The surface that this binder covers on the DddA-like double-stranded DNA deaminase toxin of Amycolatopsis halotolerans is formed by strands, two helices and their adjoining loops. Methionine and aromatic side chains make a nonpolar patch, bordered by threonines and acidic residues.

The target sequence is: MTGYAVVDGMPFGRITATQNDTWTDTAKERLNEVGAPPGLANHVEVKTAMMAIQTGATDAEVTINHAPCGSEAGETGGCHAHLETILPPGCRLTVLGTDSQGRPYKRTYEGKQR

The starting design, a 77-residue minibinder, is: SFKFNANMSKEEAKEFGKEMVKILEKLAKENEEARELLEELREALKKEGSKKYQVNVKVAIFKGMKLIKKLEEEAKS

A model of the two together, with the target as the first chain:
Amino acid sequence: MTGYAVVDGMPFGRITATQNDTWTDTAKERLNEVGAPPGLANHVEVKTAMMAIQTGATDAEVTINHAPCGSEAGETGGCHAHLETILPPGCRLTVLGTDSQGRPYKRTYEGKQR
Amino acid sequence: SFKFNANMSKEEAKEFGKEMVKILEKLAKENEEARELLEELREALKKEGSKKYQVNVKVAIFKGMKLIKKLEEEAKS
Repeated sequence: MTGYAVVDGMPFGRITATQNDTWTDTAKERLNEVGAPPGLANHVEVKTAMMAIQTGATDAEVTINHAPCGSEAGETGGCHAHLETILPPGCRLTVLGTDSQGRPYKRTYEGKQR
Repeated sequence: SFKFNANMSKEEAKEFGKEMVKILEKLAKENEEARELLEELREALKKEGSKKYQVNVKVAIFKGMKLIKKLEEEAKS
């Protein structure tokens, strides 16, 4: 999965679901802090959330070329189930994409804090 | 001006960080947020061997770019 991130209106660049990149370790730390599954650290949405958290931003966007993780049929506890726990209050992540029918997809996750 | 990229290499981040230090040093004379960011960036650059070096440098650079954009927009008003 590949995404393109914008944080507080500023381009952050291309993100891939690659292990052990700049953002993976900090994502693992956050997942442990909030009690979320550590396997999510590879997800583009989680890496984008970490970019927002680490920079003190309030609004992040990630554009992906697929349906968002966990948002389709067969709702398992993917990123969709955990993003609002990962994000702190006052921080929003909007996932933009294309569903399996080629239509625009948009979903905003609002941080809840633990 | 430099373009921020989350995928920039360690070497690119170091060079960008050094240029950002120069910019923040000038801004810090009259801007407290710039002074705080300058200290954050300098501390990150000192720890080149640490595991979090690239994250800390890239984060500080991005914060600096955001401050610069904010100040430029304020100057246009």

All structures and binding effects described here, however plausible, are computed predictions and have not been measured.

At the start, binder loop residue Ala6 forms a backbone hydrogen bond with target Phe12. The binder's third helix supplies most of the other contacts: Val59 rests against target Trp23, Gln54 and Thr55, Phe62 covers target Val7, Met10, Phe12 and Thr55, and Lys66 pairs with target Asp8. Substitutions always refer to the binder, and each mutant is compared with the baseline, the best design so far.

The first mutant combines Val55Asn with Lys58Ile and is predicted to bind more tightly. Where valine only leaned on target Thr22, Asn55 also reaches target Thr26 and hydrogen-bonds to target Gln54, while its backbone bonds to Thr22. Ile58 gives up the lysine's hydrogen bond to Thr22 and makes little contact. The gains at position 55 may outweigh that loss, although the two effects are not separated. Both substitutions enter the baseline.

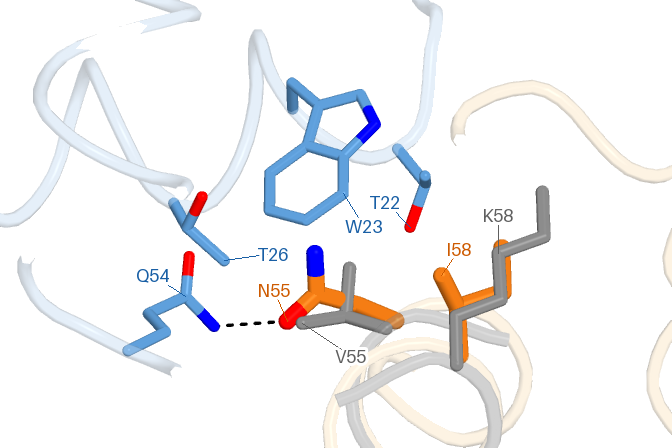
Val55Asn and Lys58Ile beside target Thr22, Trp23, Thr26 and Gln54, with old side chains in gray, new ones in orange and target residues in blue. The close-ups each come from a single predicted structure, whose polar contacts are dashed; the text follows the consensus of the predictions, so the two can differ.

Lys66Arg is predicted to improve binding. Arginine keeps the salt bridge to target Asp8 and the contact with Met10, and adds packing against target Thr55 and a hydrogen bond to its backbone. The broad guanidinium group, with several donors, probably serves both polar partners at once. Arg66 is carried forward.

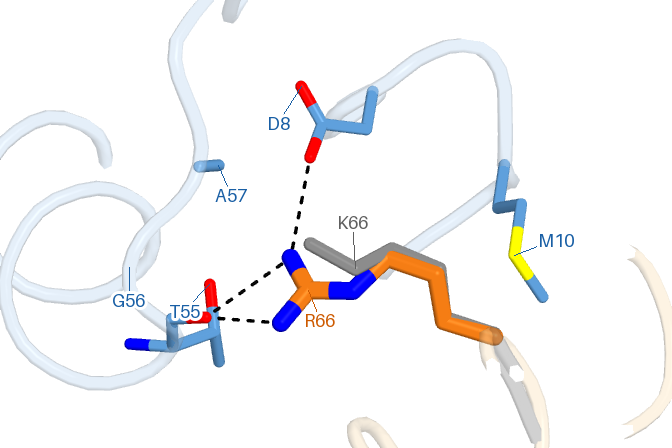
Lys66Arg with target Asp8, Met10 and Thr55.

With Gln54Asn, Met65Thr and Lys69Asn together, predicted binding is reduced. All three side chains become shorter. Thr65 still meets target Met10, but Asn69 only grazes it, and Asn54 scarcely reaches target Thr22. Looser packing is a likely cause, and the baseline stands.

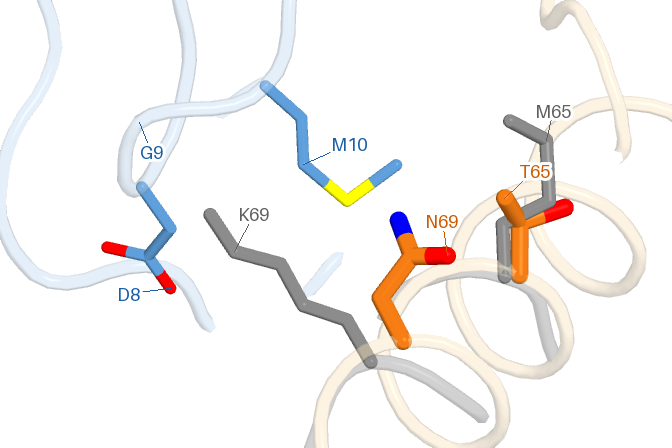
Lys69Asn and Met65Thr near target Asp8, Gly9 and Met10.

The mutant carrying Asn55His and Arg66Met is expected to be a much weaker binder. His55 hydrogen-bonds to target Thr22 and Gln54 and packs more widely than asparagine. Met66, however, loses both the salt bridge to target Asp8 and the bond to the Thr55 backbone. These losses offer the readier explanation, though histidine may share the blame. Neither substitution is kept.

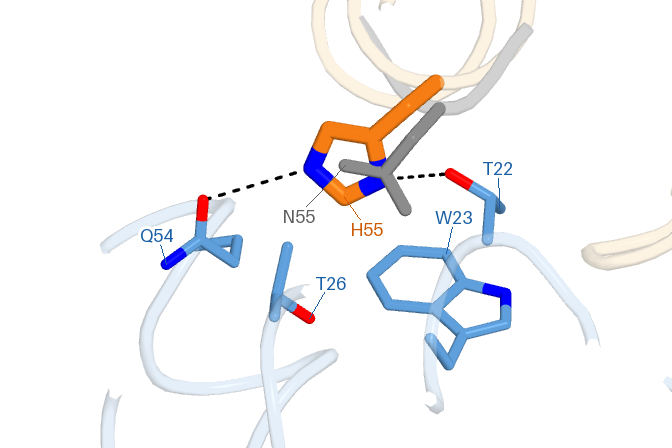
Asn55His among target Thr22, Trp23, Thr26 and Gln54.

Lys63Tyr is predicted to be strongly deleterious. The lysine lies against target Thr55, whereas the mutant cannot be placed reliably on the target. A rigid ring may not fit where a flexible chain does, but there are no dependable contacts to confirm this. Lysine stays.

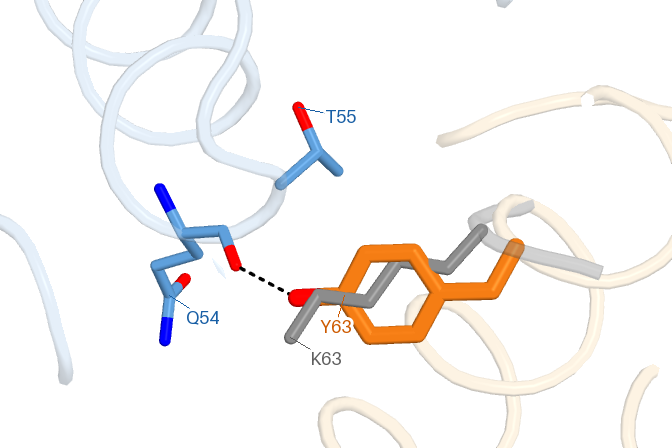
Lys63Tyr next to target Gln54 and Thr55.

When Asn55Leu, Ile68Val and Lys76Gln are combined, predicted binding is improved. Leu55 exchanges the asparagine's hydrogen bonds for packing against target Thr22, Trp23 and Thr26, whose methyl groups and indole ring plausibly suit a nonpolar partner. Binder Asn7 shifts a hydrogen bond from the backbone of target Arg14 to Asp21, and binder Gln54 gains one to target Thr22. Positions 68 and 76 have no lasting contact before or after, so leucine is the likeliest contributor, though it is not tested alone. All three substitutions join the baseline.

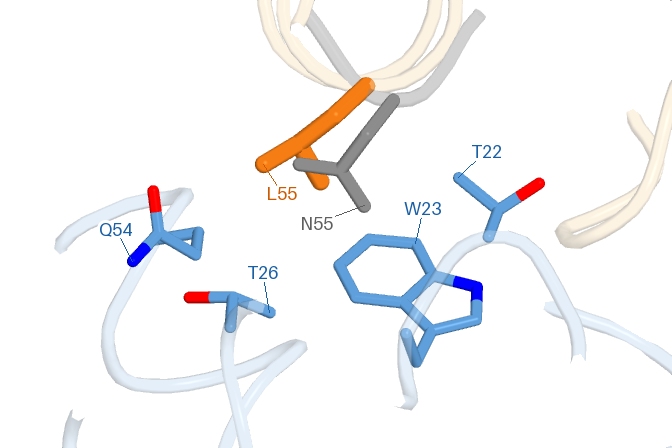
Asn55Leu with target Thr22, Trp23, Thr26 and Gln54.

Lys52Tyr, Ile58Thr and Arg66Phe together are predicted to impair binding. Tyr52 replaces a salt bridge to target Glu29 with a hydrogen bond and packing, and position 58 remains marginal. Phe66 touches a wider area than arginine but loses the polar bonds to target Asp8 and Thr55. Meanwhile, binder Phe62 loses target Val7 and Thr55, and binder Phe4 loses target Phe12. The new ring may compete with existing packing while the lost charge pairs go uncompensated. The mutant is set aside.

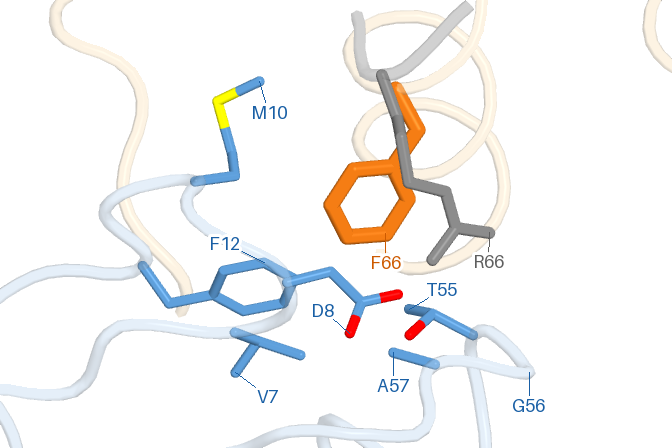
Arg66Phe amid target Val7, Asp8, Met10, Phe12, Thr55 and Ala57.

With Arg66Thr alone, the design is predicted to bind far more weakly. Threonine merely brushes target Met10, and the links to target Asp8 and the Thr55 backbone disappear. This single change suggests that the site needs the reach and charge of arginine, which is retained.

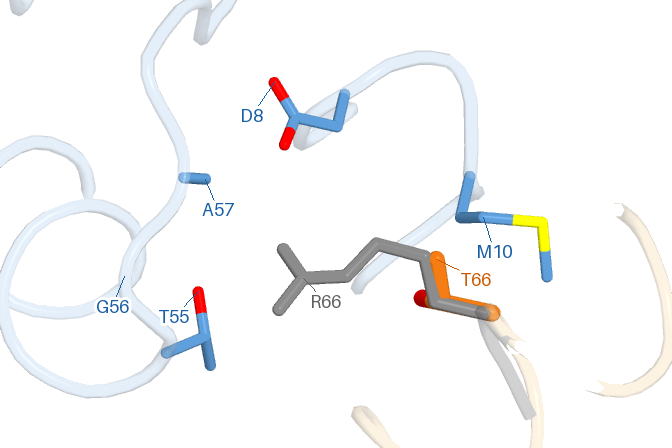
Arg66Thr opposite target Asp8, Met10 and Thr55.

For the mutant with Leu27Ala, Lys46Gly and Arg66Lys, predicted binding is greatly reduced. Lysine preserves the salt bridge to target Asp8 but lacks the bond to the Thr55 backbone, consistent with the earlier comparison. Binder positions 27 and 46 do not engage the target, yet a smaller side chain in the first helix and a flexible glycine in the second could destabilize the fold. The baseline is unaltered.

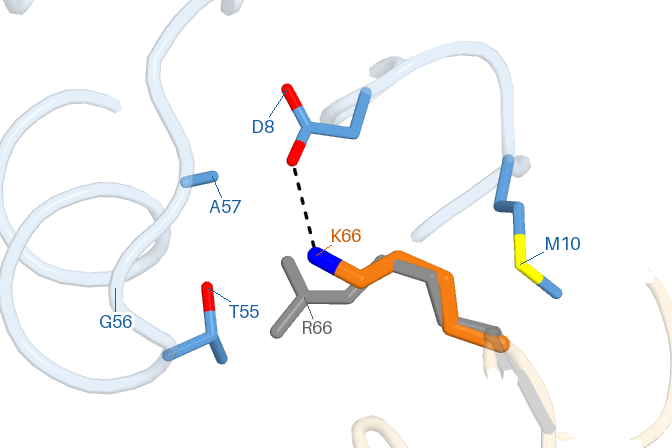
Arg66Lys alongside target Asp8, Met10 and Thr55.

The pair Glu36Ala and Glu43Lys is predicted to be neutral. Both sit in the binder's second helix without persistent target contacts, which probably explains why the change in charge matters little. They are not adopted.

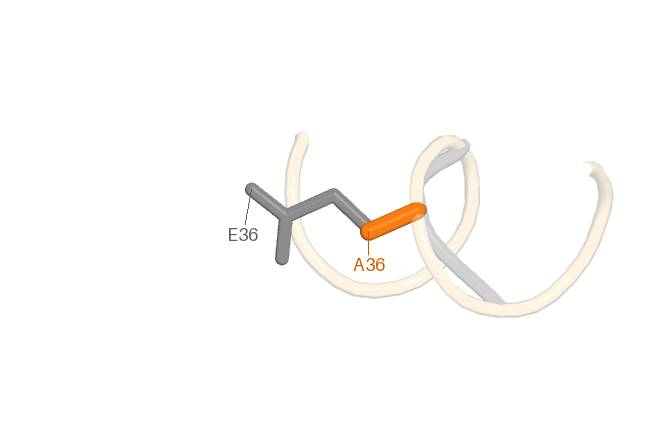
Glu36Ala, with no target residue near enough to be drawn.

Val59Ile is expected to give a weaker binder. Valine fits against target Trp23, Gln54 and Thr55, while isoleucine retains only Gln54. A larger residue that touches less suggests a snug site with little room for another carbon. Valine remains.

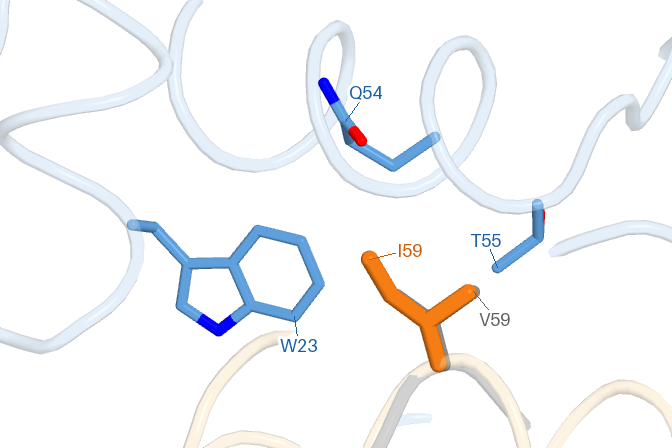
Val59Ile against target Trp23, Gln54 and Thr55.

Combining Lys51Asp with Val59Ile is also predicted to impair binding. Ile59 again loses target Trp23 and Thr55, and binder loop position 51 gives up a faint contact with target Asp25. Isoleucine could account for the result by itself, and both substitutions are dropped.

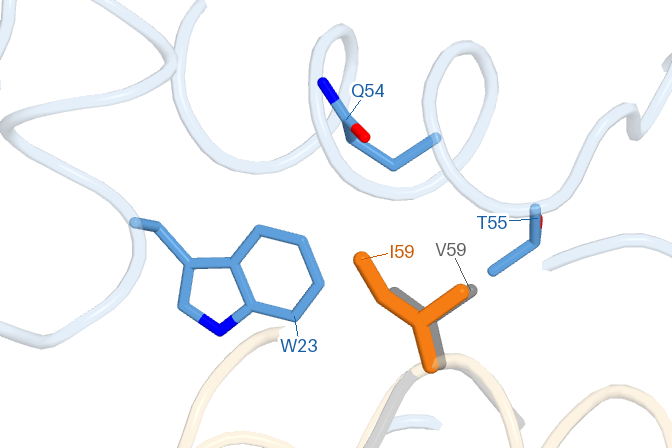
Val59Ile in the double mutant, with target Trp23, Gln54 and Thr55.

The Leu55Ile mutant is predicted to bind more weakly. Both isomers touch target Thr22, Trp23 and Thr26, so the local contacts do not explain the difference. Branching nearer the backbone may shift the helix, since binder Asn7 loses its hydrogen bond to target Asp21. Leucine is kept.

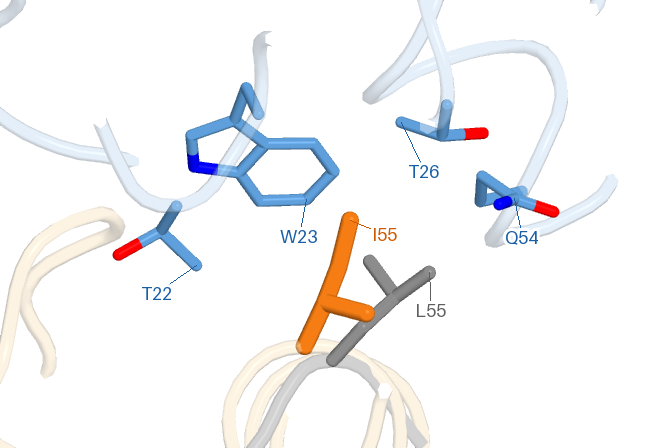
Leu55Ile beside target Thr22, Trp23, Thr26 and Gln54.

After Arg42Lys, predicted binding is essentially unchanged. This exchange in the binder's second helix conserves charge, and neither side chain settles on the target. The baseline keeps arginine.

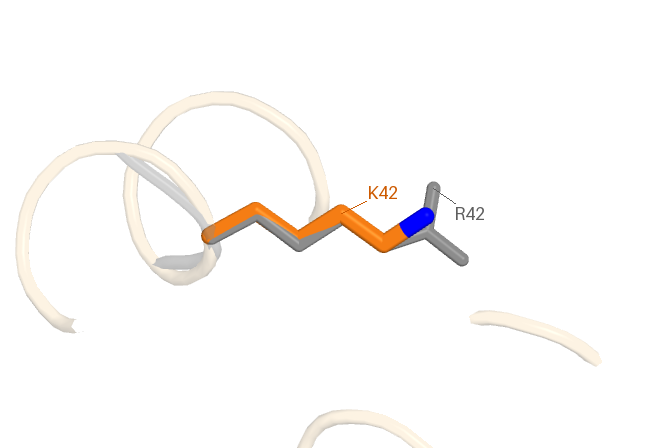
Arg42Lys, with no target residue close enough to show.

Asn7Asp with Val59Trp is predicted to be highly deleterious. In the baseline, binder Asn7 hydrogen-bonds to target Asp21 and Thr22, and Val59 nestles against target Trp23, Gln54 and Thr55. The mutant yields no trustworthy bound arrangement. Repulsion between aspartates and crowding by tryptophan are both possible, but cannot be told apart. Neither change is retained.

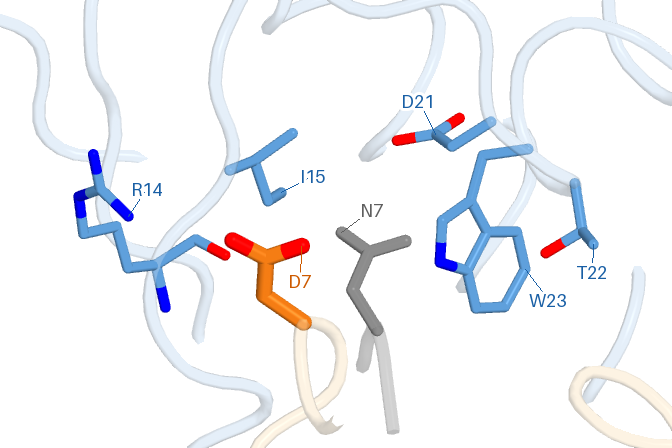
Asn7Asp near target Arg14, Asp21, Thr22 and Trp23.

Val59His on its own is expected to make a far weaker binder. The modelled complex is too uncertain to show what replaces valine's contacts. As with isoleucine, excess size is a reasonable inference, perhaps compounded by burying a polar ring. Val59 stays in the baseline.

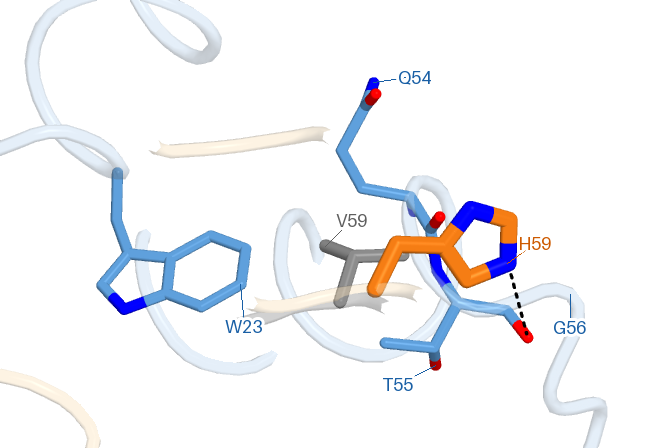
Val59His with target Trp23, Gln54, Thr55 and Gly56.

The best design overall carries Val55Leu, Lys58Ile, Lys66Arg, Ile68Val and Lys76Gln. Its interface is modelled with confidence, and it is predicted to bind much more tightly than the starting design.

Its sequence is: SFKFNANMSKEEAKEFGKEMVKILEKLAKENEEARELLEELREALKKEGSKKYQLNVIVAIFKGMRLVKKLEEEAQS

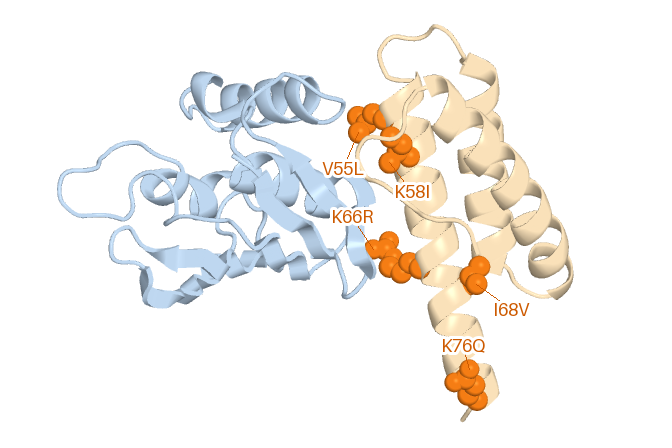
The final complex, with the target in pale blue, the binder in pale orange and side chains that differ from the start as orange spheres.

On this target, the predictions favor a helix that presents leucine at position 55 to target Thr22, Trp23 and Thr26, a compact valine at 59 to target Trp23, Gln54 and Thr55, and arginine at 66 to span target Asp8 and the Thr55 backbone. The favored design also keeps binder Phe62 on the nonpolar patch, Met65 and Lys69 on target Met10, and Lys52 paired with target Glu29. In the binder's N-terminal loop, Ala6 bonds to the backbone of target Phe12, and Asn7 to target Asp21 and Thr22. None of these supporting residues is tested singly. The predictions argue against larger residues at 59, tyrosine at 63, isoleucine in place of leucine at 55, uncharged residues at 66, and shortening positions 54, 65 and 69 together.